The target is a glyoxalase/fosfomycin resistance/dioxygenase domain-containing protein from the Bacteroidota/Chlorobiota group.

Target sequence: MFANNSKESTSEIEAFSISLNVKDVAASKAFYEKLGFSALDGQGGVEQKWLIMQNGKAKVGLFQGFFPQNTITINPKDARSMFKGATDSGLKATFSTGMDKSEGPASFTLLDPDGNSILIDQHK

Starting minibinder: SLREELARAAEEILRLIEEKGLSSEQFTPAAFFFLSAINGGDPAIEKAIEELEKIIERIRAMN

Structure prediction before any mutation:
């Protein structure tokens, strides 16, 4: 029943990424390099225990011990509209910020029915 | 620089997780602020640093 959502309670999605909770960031880095991914320069690293890997349009974050689980990140044009629609539909945000302001960064998190973590994140 | 400040805050969170044996519920907000910051521009990084510093202070005060 979500194919015909109201635009007031939803948002266009501009980007999607995934952040993986890994046991060994060096091993994971080497794995994704074999698939043609490269670590983004200038941030993170094996010693820092996190990296962002990229191949074309695909970004995969690797995080060792800092994040508790895998997280899907969705970047909407309007996180506040999505927050309203989600809460009106009975979904419970596990964390939220920026919802009391009319503009600027805002984000909230959900667990799906299987416990997968989702970050809805508006950067600006 | 803002990215250096973010990196220092992230390192402190990781240190505190190990030192105090934090559960995922105790550090999850910090993880989300950090994740948002590394993919955002300066306003998101500034916001994240501010929130991470608050979380760090709260964790340090734990017994």
């Amino acid at each position: 029943m979500f194919a015909n959502n109201s635009k007031e309670s939803t948002s266009e999605i501009e980007a999607f990424s995934i952040s993986l909770n890994v046991k060994d960031v060096a091993a994971s880095k080497a794995f994704y390099e074999k698939l043609g991914f490269s670590a983004l320069d200038g941030q993170g690293g094996v010693e820092q225990k996190w990296l962002i890997m990229q191949n074309g349009k695909a970004k995969v974050g690797l995080f060792q011990g800092f994040f508790p689980q895998n997280t899907i990140t969705i970047n909407p044009k309007d996180a506040r509209s999505m927050f309203k629609g989600a809460t009106d539909s009975g979904l419970k945000a596990t964390f939220s910020t920026g919802m009391d302001k009319s503009e600027g960064p805002a984000s909230f998190t959900l667990l799906d029915p299987d416990g997968n973590s989702i970050l809805i994140d508006q950067h600006k | 620089s803002l990215r250096e400040e973010l990196a220092r805050a992230a390192e402190e969170i990781l240190r505190l997780i190990e030192e105090k044996g934090l559960s995922s519920e105790q550090f999850t907000p910090a993880a989300f602020f950090f994740l948002s910051a590394i993919n955002g521009g300066d306003p998101a990084i500034e916001k994240a640093i501010e929130e991470l510093e608050k979380i760090i202070e709260r964790i340090r005060a734990m017994n």

Every structure and effect on binding described here is computed rather than measured.

Problem: What happens when the starting binder, the first parent, changes serine 24 to threonine, phenylalanine 27 to valine and phenylalanine 33 to tyrosine?

Solution: Predicted binding is about the same. Val27 gives up most packing against target Phe66, Phe67 and Pro68, while Thr24 gains target Phe67 and Tyr33 keeps the old ring's partners. Only improvements are carried forward, so the parent stays.

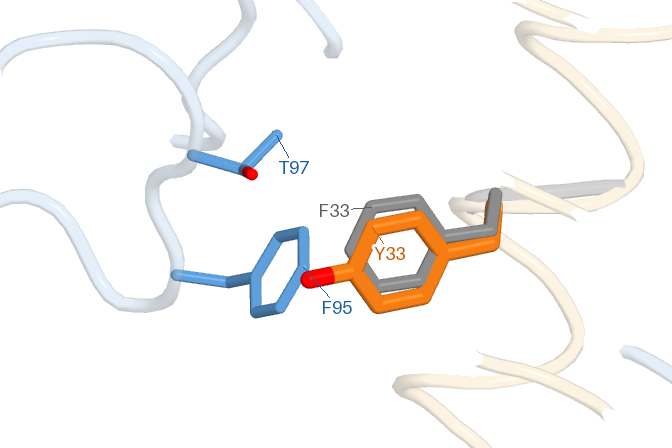
Phenylalanine 33 to tyrosine beside target Phe95 and Thr97, with the old side chain gray, the new orange and target residues blue. Here and below, any dashes link polar atoms that lie close in one sampled model; the text follows the consensus of the predictions, so the two can differ.

Problem: How do isoleucine 17 to valine, phenylalanine 33 to glutamine and isoleucine 59 to leucine fare?

Solution: The mutant is computed to be roughly neutral. Gln33 keeps target Phe95 but loses Thr97, and neither Val17 nor Leu59 makes lasting contact.

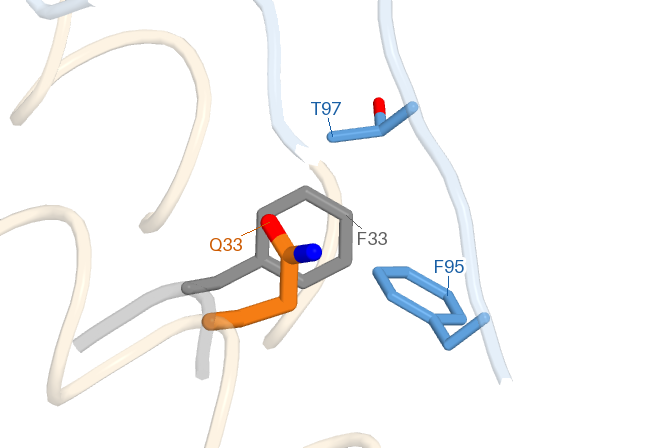
Phenylalanine 33 to glutamine, with target Phe95 and Thr97.

Problem: What follows from arginine 3 to tryptophan, phenylalanine 32 to tyrosine and phenylalanine 34 to leucine?

Solution: Predicted binding is stronger, and this mutant becomes the parent. Where Arg3 only grazes the target, Trp3 lies against its Gly42, Gln43 and Trp50. Tyr32 keeps a ring and adds a hydrogen bond to target Ser117, while Leu34 retains its aromatic neighbors. No substitution can be credited alone.

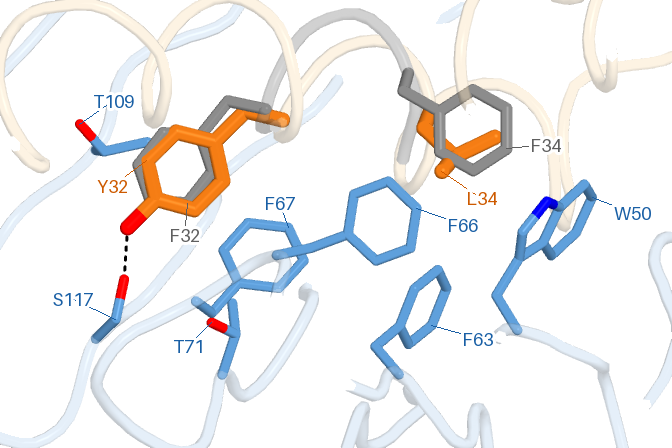
Phenylalanine 32 to tyrosine and phenylalanine 34 to leucine, with target Trp50, Phe63, Phe66 and Ser117.

Problem: What about tryptophan 3 to leucine, tyrosine 32 to isoleucine and leucine 34 to tryptophan?

Solution: These are computed to be very unfavorable. The binder cannot be placed reliably, so losing the Trp3 and Tyr32 rings and crowding position 34 are only possible causes.

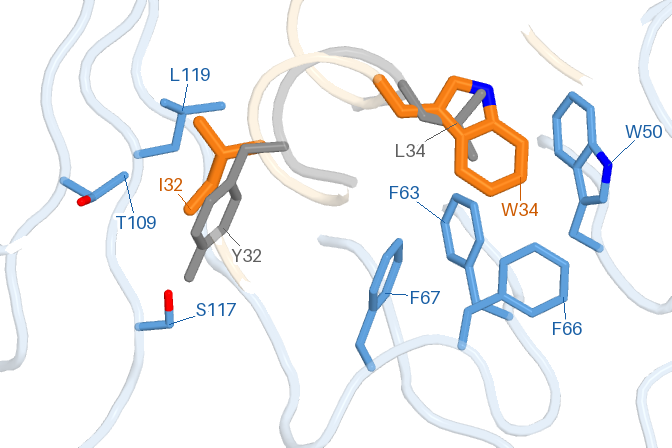
Tyrosine 32 to isoleucine and leucine 34 to tryptophan, with target Trp50, Phe63, Phe67 and Ser117.

Problem: How does the parent respond to asparagine 39 to threonine, proline 43 to glutamate and lysine 47 to arginine?

Solution: The combination is computed to be favorable and is carried forward. Position 39 trades hydrogen bonds with target Lys59 and Asn75 for backbone and side-chain bonds with target His123. Arg47 reaches target Pro105, while Glu43 stays clear, suggesting the gain comes from Thr39 or Arg47.

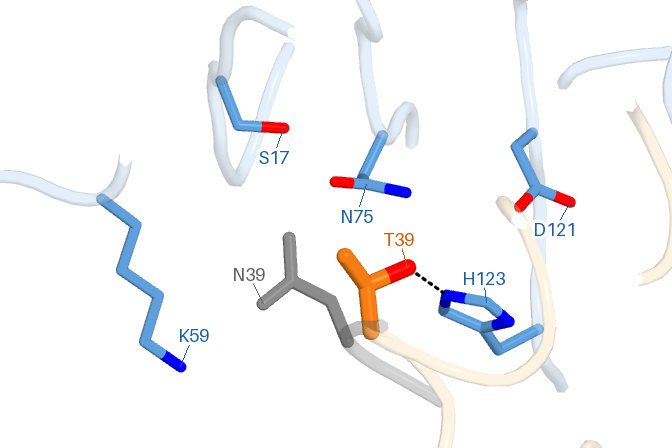
Asparagine 39 to threonine, with target Lys59, Asn75 and His123.

Problem: What comes of alanine 10 to valine, tyrosine 32 to methionine and glycine 40 to glutamine?

Solution: Predicted binding is far weaker, with no trustworthy complex to inspect. Methionine lacks the hydroxyl Tyr32 offers target Ser117, but enlarging Ala10 or Gly40 could also be responsible.

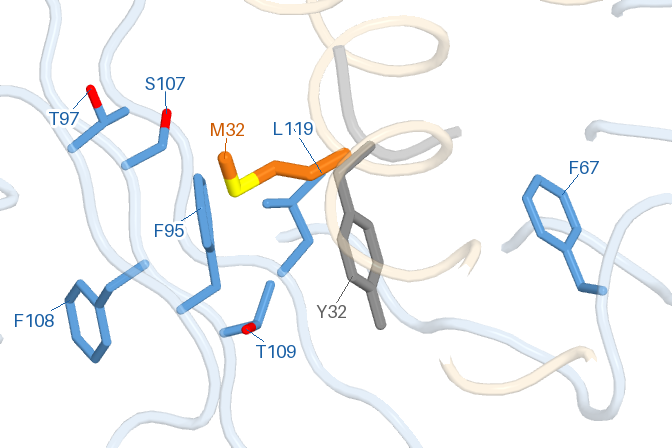
Tyrosine 32 to methionine, with target Phe67, Phe95 and Thr109.

Problem: How do leucine 14 to lysine, isoleucine 38 to valine and arginine 47 to histidine compare with the parent?

Solution: They weaken predicted binding. Lys14 leaves target Lys49, Gly65 and Phe66, and the shorter Val38 misses target Phe63. The lost packing probably outweighs a new hydrogen bond from His47 to target Thr97.

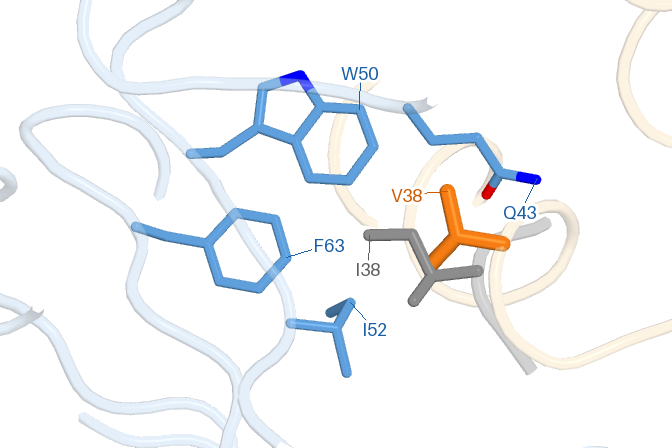
Isoleucine 38 to valine, with target Trp50, Ile52 and Phe63.

Problem: What is the effect of alanine 7 to arginine with leucine 35 to alanine?

Solution: The pair is computed to be unfavorable. Arg7 settles against target Gln48, but Ala35 scarcely reaches target Phe63, Phe67 and Leu119, probably leaving a hydrophobic hollow unfilled.

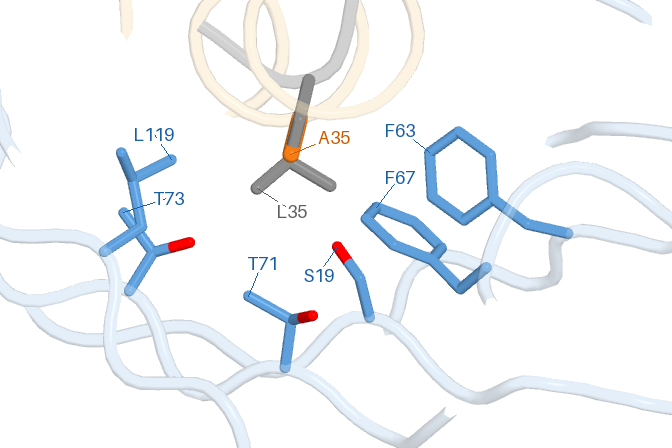
Leucine 35 to alanine, with target Phe63, Phe67, Thr71 and Leu119.

Problem: What about leucine 14 to methionine with phenylalanine 33 to tyrosine?

Solution: Predicted binding is weaker. Met14 keeps target Phe66 but loses Lys49 and Gly65, and Tyr33 loses target Thr97. Even chemically similar side chains seem to fit less closely here.

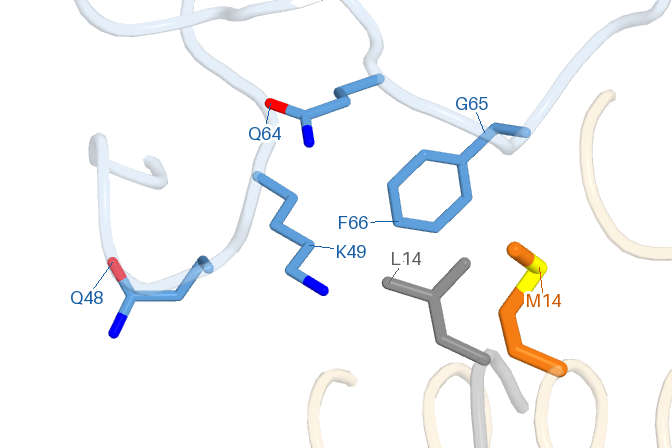
Leucine 14 to methionine, with target Lys49, Gly65 and Phe66.

Problem: How do tryptophan 3 to histidine, phenylalanine 33 to histidine and leucine 34 to methionine fare?

Solution: This mutant is computed to be unfavorable. On the target, His3 loses Trp50, His33 loses Thr97, and Met34 loses Phe63 and Phe66. The smaller, more polar rings may bury less surface.

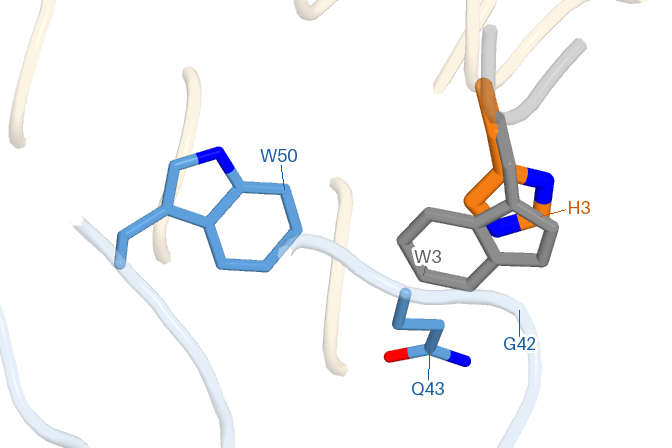
Tryptophan 3 to histidine, with target Gly42, Gln43 and Trp50.

Problem: What follows from leucine 34 to methionine, leucine 35 to serine and threonine 39 to glutamate?

Solution: Weaker binding is predicted. Met34 keeps its partners, but Ser35 exchanges hydrophobic packing for a hydrogen bond to target Ser19, probably a poor trade. Glu39 also forfeits threonine's bonds to target His123.

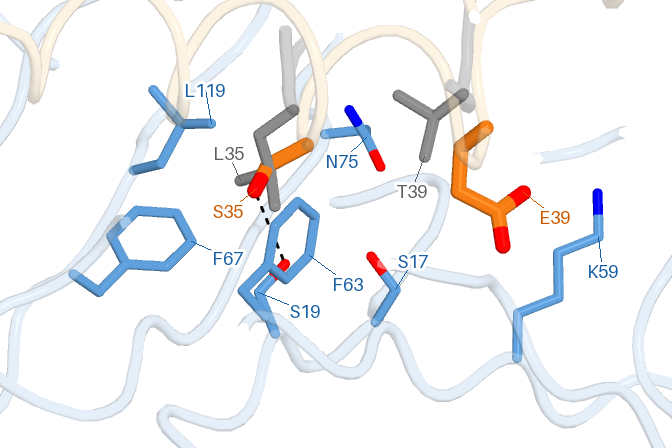
Leucine 35 to serine and threonine 39 to glutamate, with target Ser19, Lys59, Phe63 and Asn75.

Problem: What happens with glutamate 19 to arginine and leucine 34 to tyrosine?

Solution: Predicted binding is much weaker. Binder position 19 stays outside the interface, while Tyr34 keeps its packing and hydrogen-bonds to target Trp50. Binder Leu14 and Ser24 lose contacts, hinting that the larger ring shifts the helices, though this hardly explains so large a drop.

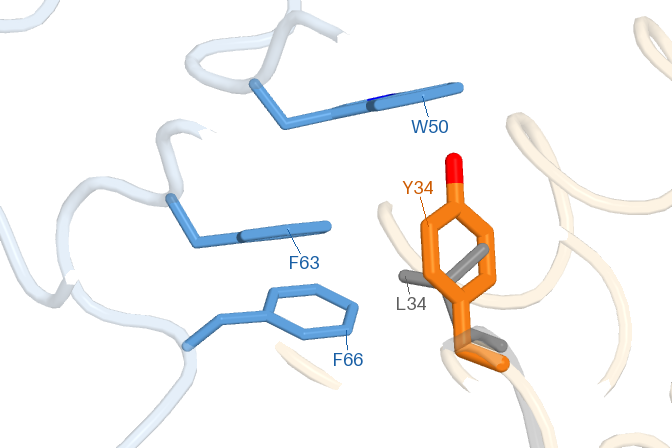
Leucine 34 to tyrosine, with target Trp50, Phe63 and Phe66.

Problem: How does tryptophan 3 to arginine combine with phenylalanine 33 to glutamine?

Solution: The result is computed to be unfavorable. Arg3 loses target Trp50, Gln33 loses target Thr97, and binder Leu34 parts from target Trp50 and Phe63. Trp3 may help seat this region.

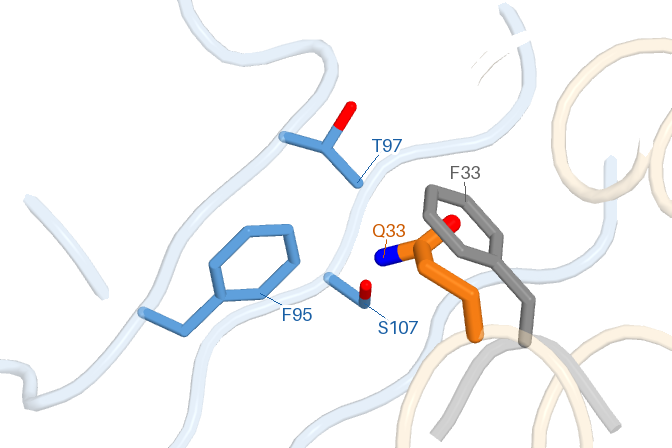
Phenylalanine 33 to glutamine, with target Phe95, Thr97 and Ser107.

Problem: What comes of alanine 7 to arginine, isoleucine 17 to lysine and phenylalanine 27 to valine?

Solution: Stronger predicted binding makes this the new parent. Arg7 is long enough to hydrogen-bond to the backbone of target Gly42 and Gln43, whereas Lys17 and Val27 only brush the target. Arg7 plausibly contributes, and its earlier setback may reflect the accompanying loss of Leu35.

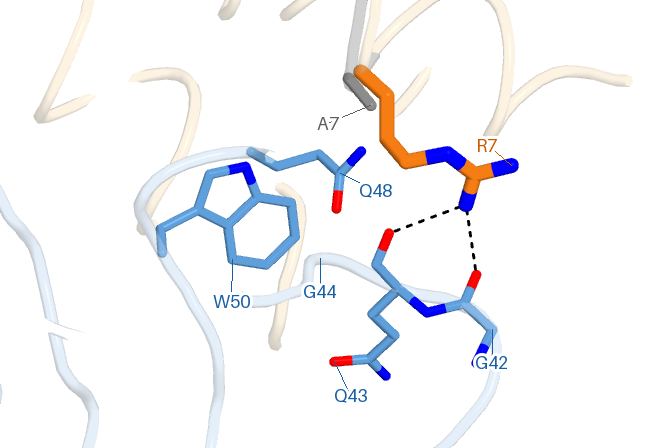
Alanine 7 to arginine, with target Gly42, Gln43 and Gln48.

Problem: What about leucine 35 to alanine with threonine 39 to asparagine?

Solution: Predicted binding weakens. Asn39 hydrogen-bonds to target Asn75 and keeps the backbone bond with His123, but Ala35 again falls short of the hydrophobic patch, the likelier cause.

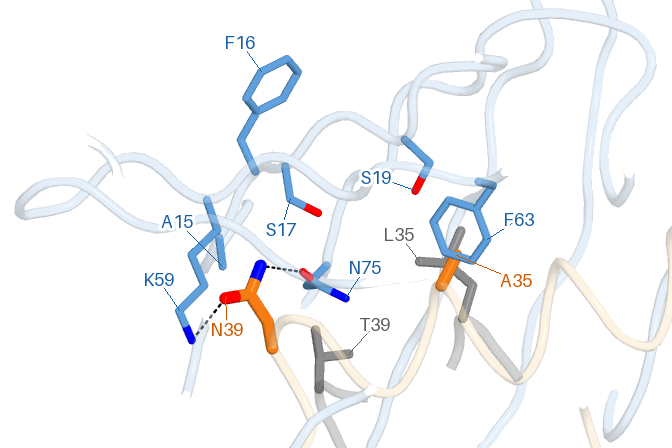
Leucine 35 to alanine and threonine 39 to asparagine, with target Ala15, Ser19, Phe63 and Asn75.

Problem: How do arginine 7 to threonine, glutamate 25 to methionine and tyrosine 32 to valine fare?

Solution: They are computed to be highly unfavorable. Thr7 loses arginine's bonds to the target backbone, and Val32 loses target Phe67, Thr109 and the Ser117 hydrogen bond. Met25 still meets target Pro68, so the shortened side chains are the main suspects.

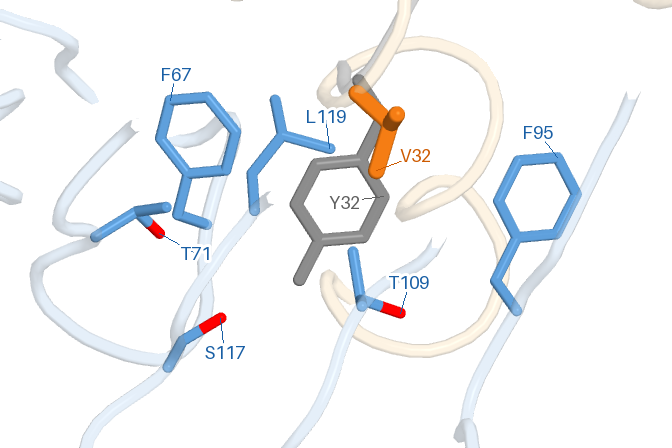
Tyrosine 32 to valine, with target Phe67, Thr109 and Ser117.

Problem: What is the effect of glutamate 11 to alanine, glutamate 25 to lysine and leucine 34 to methionine?

Solution: Predicted binding hardly changes, and the parent stays. Ala11 makes no lasting contact, Lys25 loosens from target Pro68, and Met34 loses target Phe63. New hydrogen bonds from binder Ser24 and Thr28 to the target backbone may compensate.

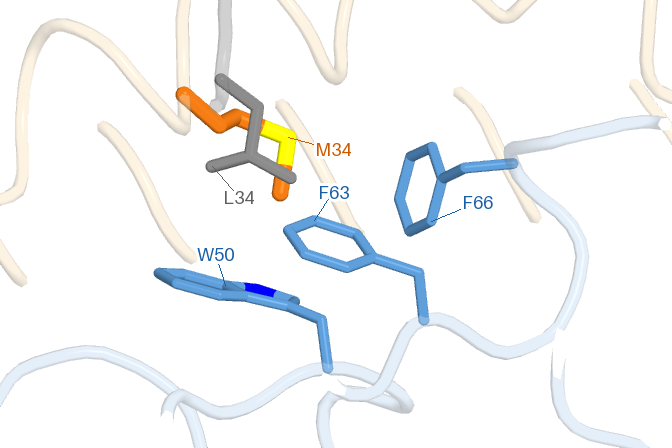
Leucine 34 to methionine, with target Trp50, Phe63 and Phe66.

Problem: What happens with glutamate 25 to lysine and alanine 31 to glycine?

Solution: Computed to be favorable, this mutant becomes the parent. Both positions touch the target less, yet binder Lys17 and Ser24 gain hydrogen bonds to the target backbone at Gly65, as does Thr28 at Phe66. Removing alanine's methyl may allow a closer approach, although the Ser24 and Thr28 bonds also appear in the previous mutant, which has Lys25 without Gly31.

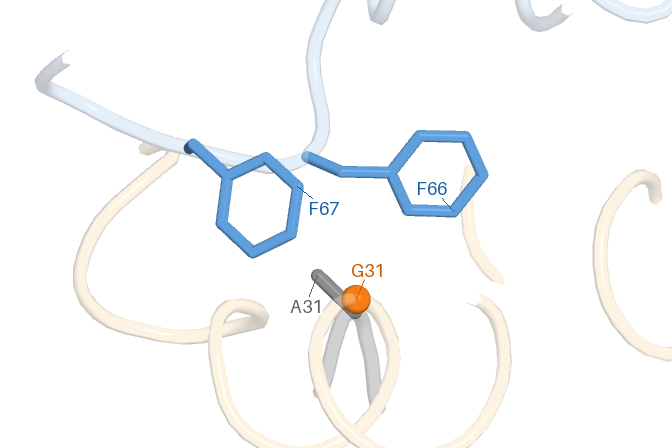
Alanine 31 to glycine, with target Phe66 and Phe67.

Problem: What follows from valine 27 to phenylalanine and phenylalanine 33 to tyrosine?

Solution: Predicted binding is weaker. Phe27 merely skims target Phe66, Tyr33 loses target Thr97, and binder Thr28 loses its hydrogen bond and packing. Bulk at position 27 may hold the helix away from the target loop.

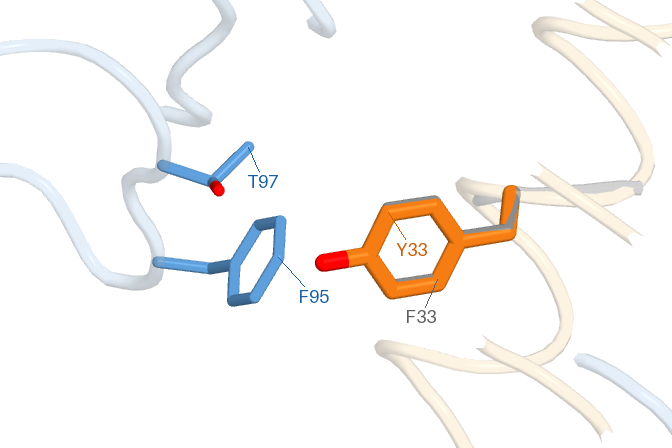
Phenylalanine 33 to tyrosine, with target Phe95 and Thr97.

The best design is the parent carrying Lys25 and Gly31, along with Trp3, Arg7, Lys17, Val27, Tyr32, Leu34, Thr39, Glu43 and Arg47. Its interface is confidently modelled, and its predicted binding is far stronger than the starting binder's.

Final sequence: SLWEELRRAAEEILRLKEEKGLSSKQVTPAGYFLLSAITGGDEAIERAIEELEKIIERIRAMN

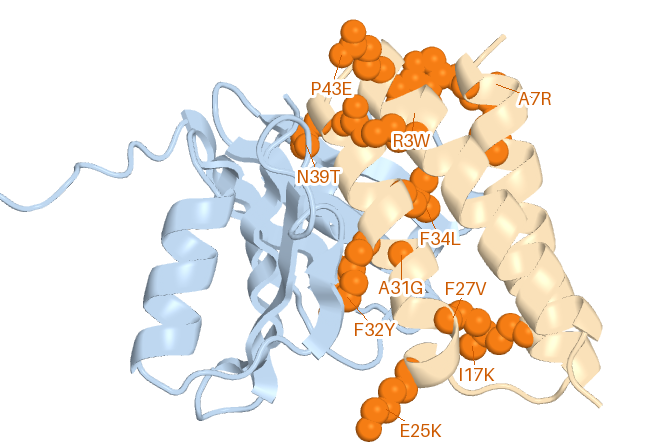
The final complex, with the target pale blue, the binder pale orange and side chains that differ from the start as orange spheres.

The predictions favor a binder that covers target Trp50, Phe63 and Phe66 with branched aliphatic side chains: leucines at 14, 34 and 35 and isoleucine at 38. Rings flank them, with Trp3 against target Trp50, Phe33 against target Phe95 and Thr97, and Tyr32 packing broadly while bonding to target Ser117. Around the rim, they favor hydrogen bonds from Arg7, Lys17, Ser24 and Thr28 to the target's loop backbone, from Ser36 to target Asp121, and from Thr39 and Arg47 to target His123, with small residues at binder positions 27 and 31.

They disfavor removing the binder's ring at 32, shrinking Leu35, replacing Trp3 or Leu14, and placing tyrosine or tryptophan at 34. Mutants replacing Phe33 are neutral at best. Because the substitutions always come in groups, each positional preference remains an inference.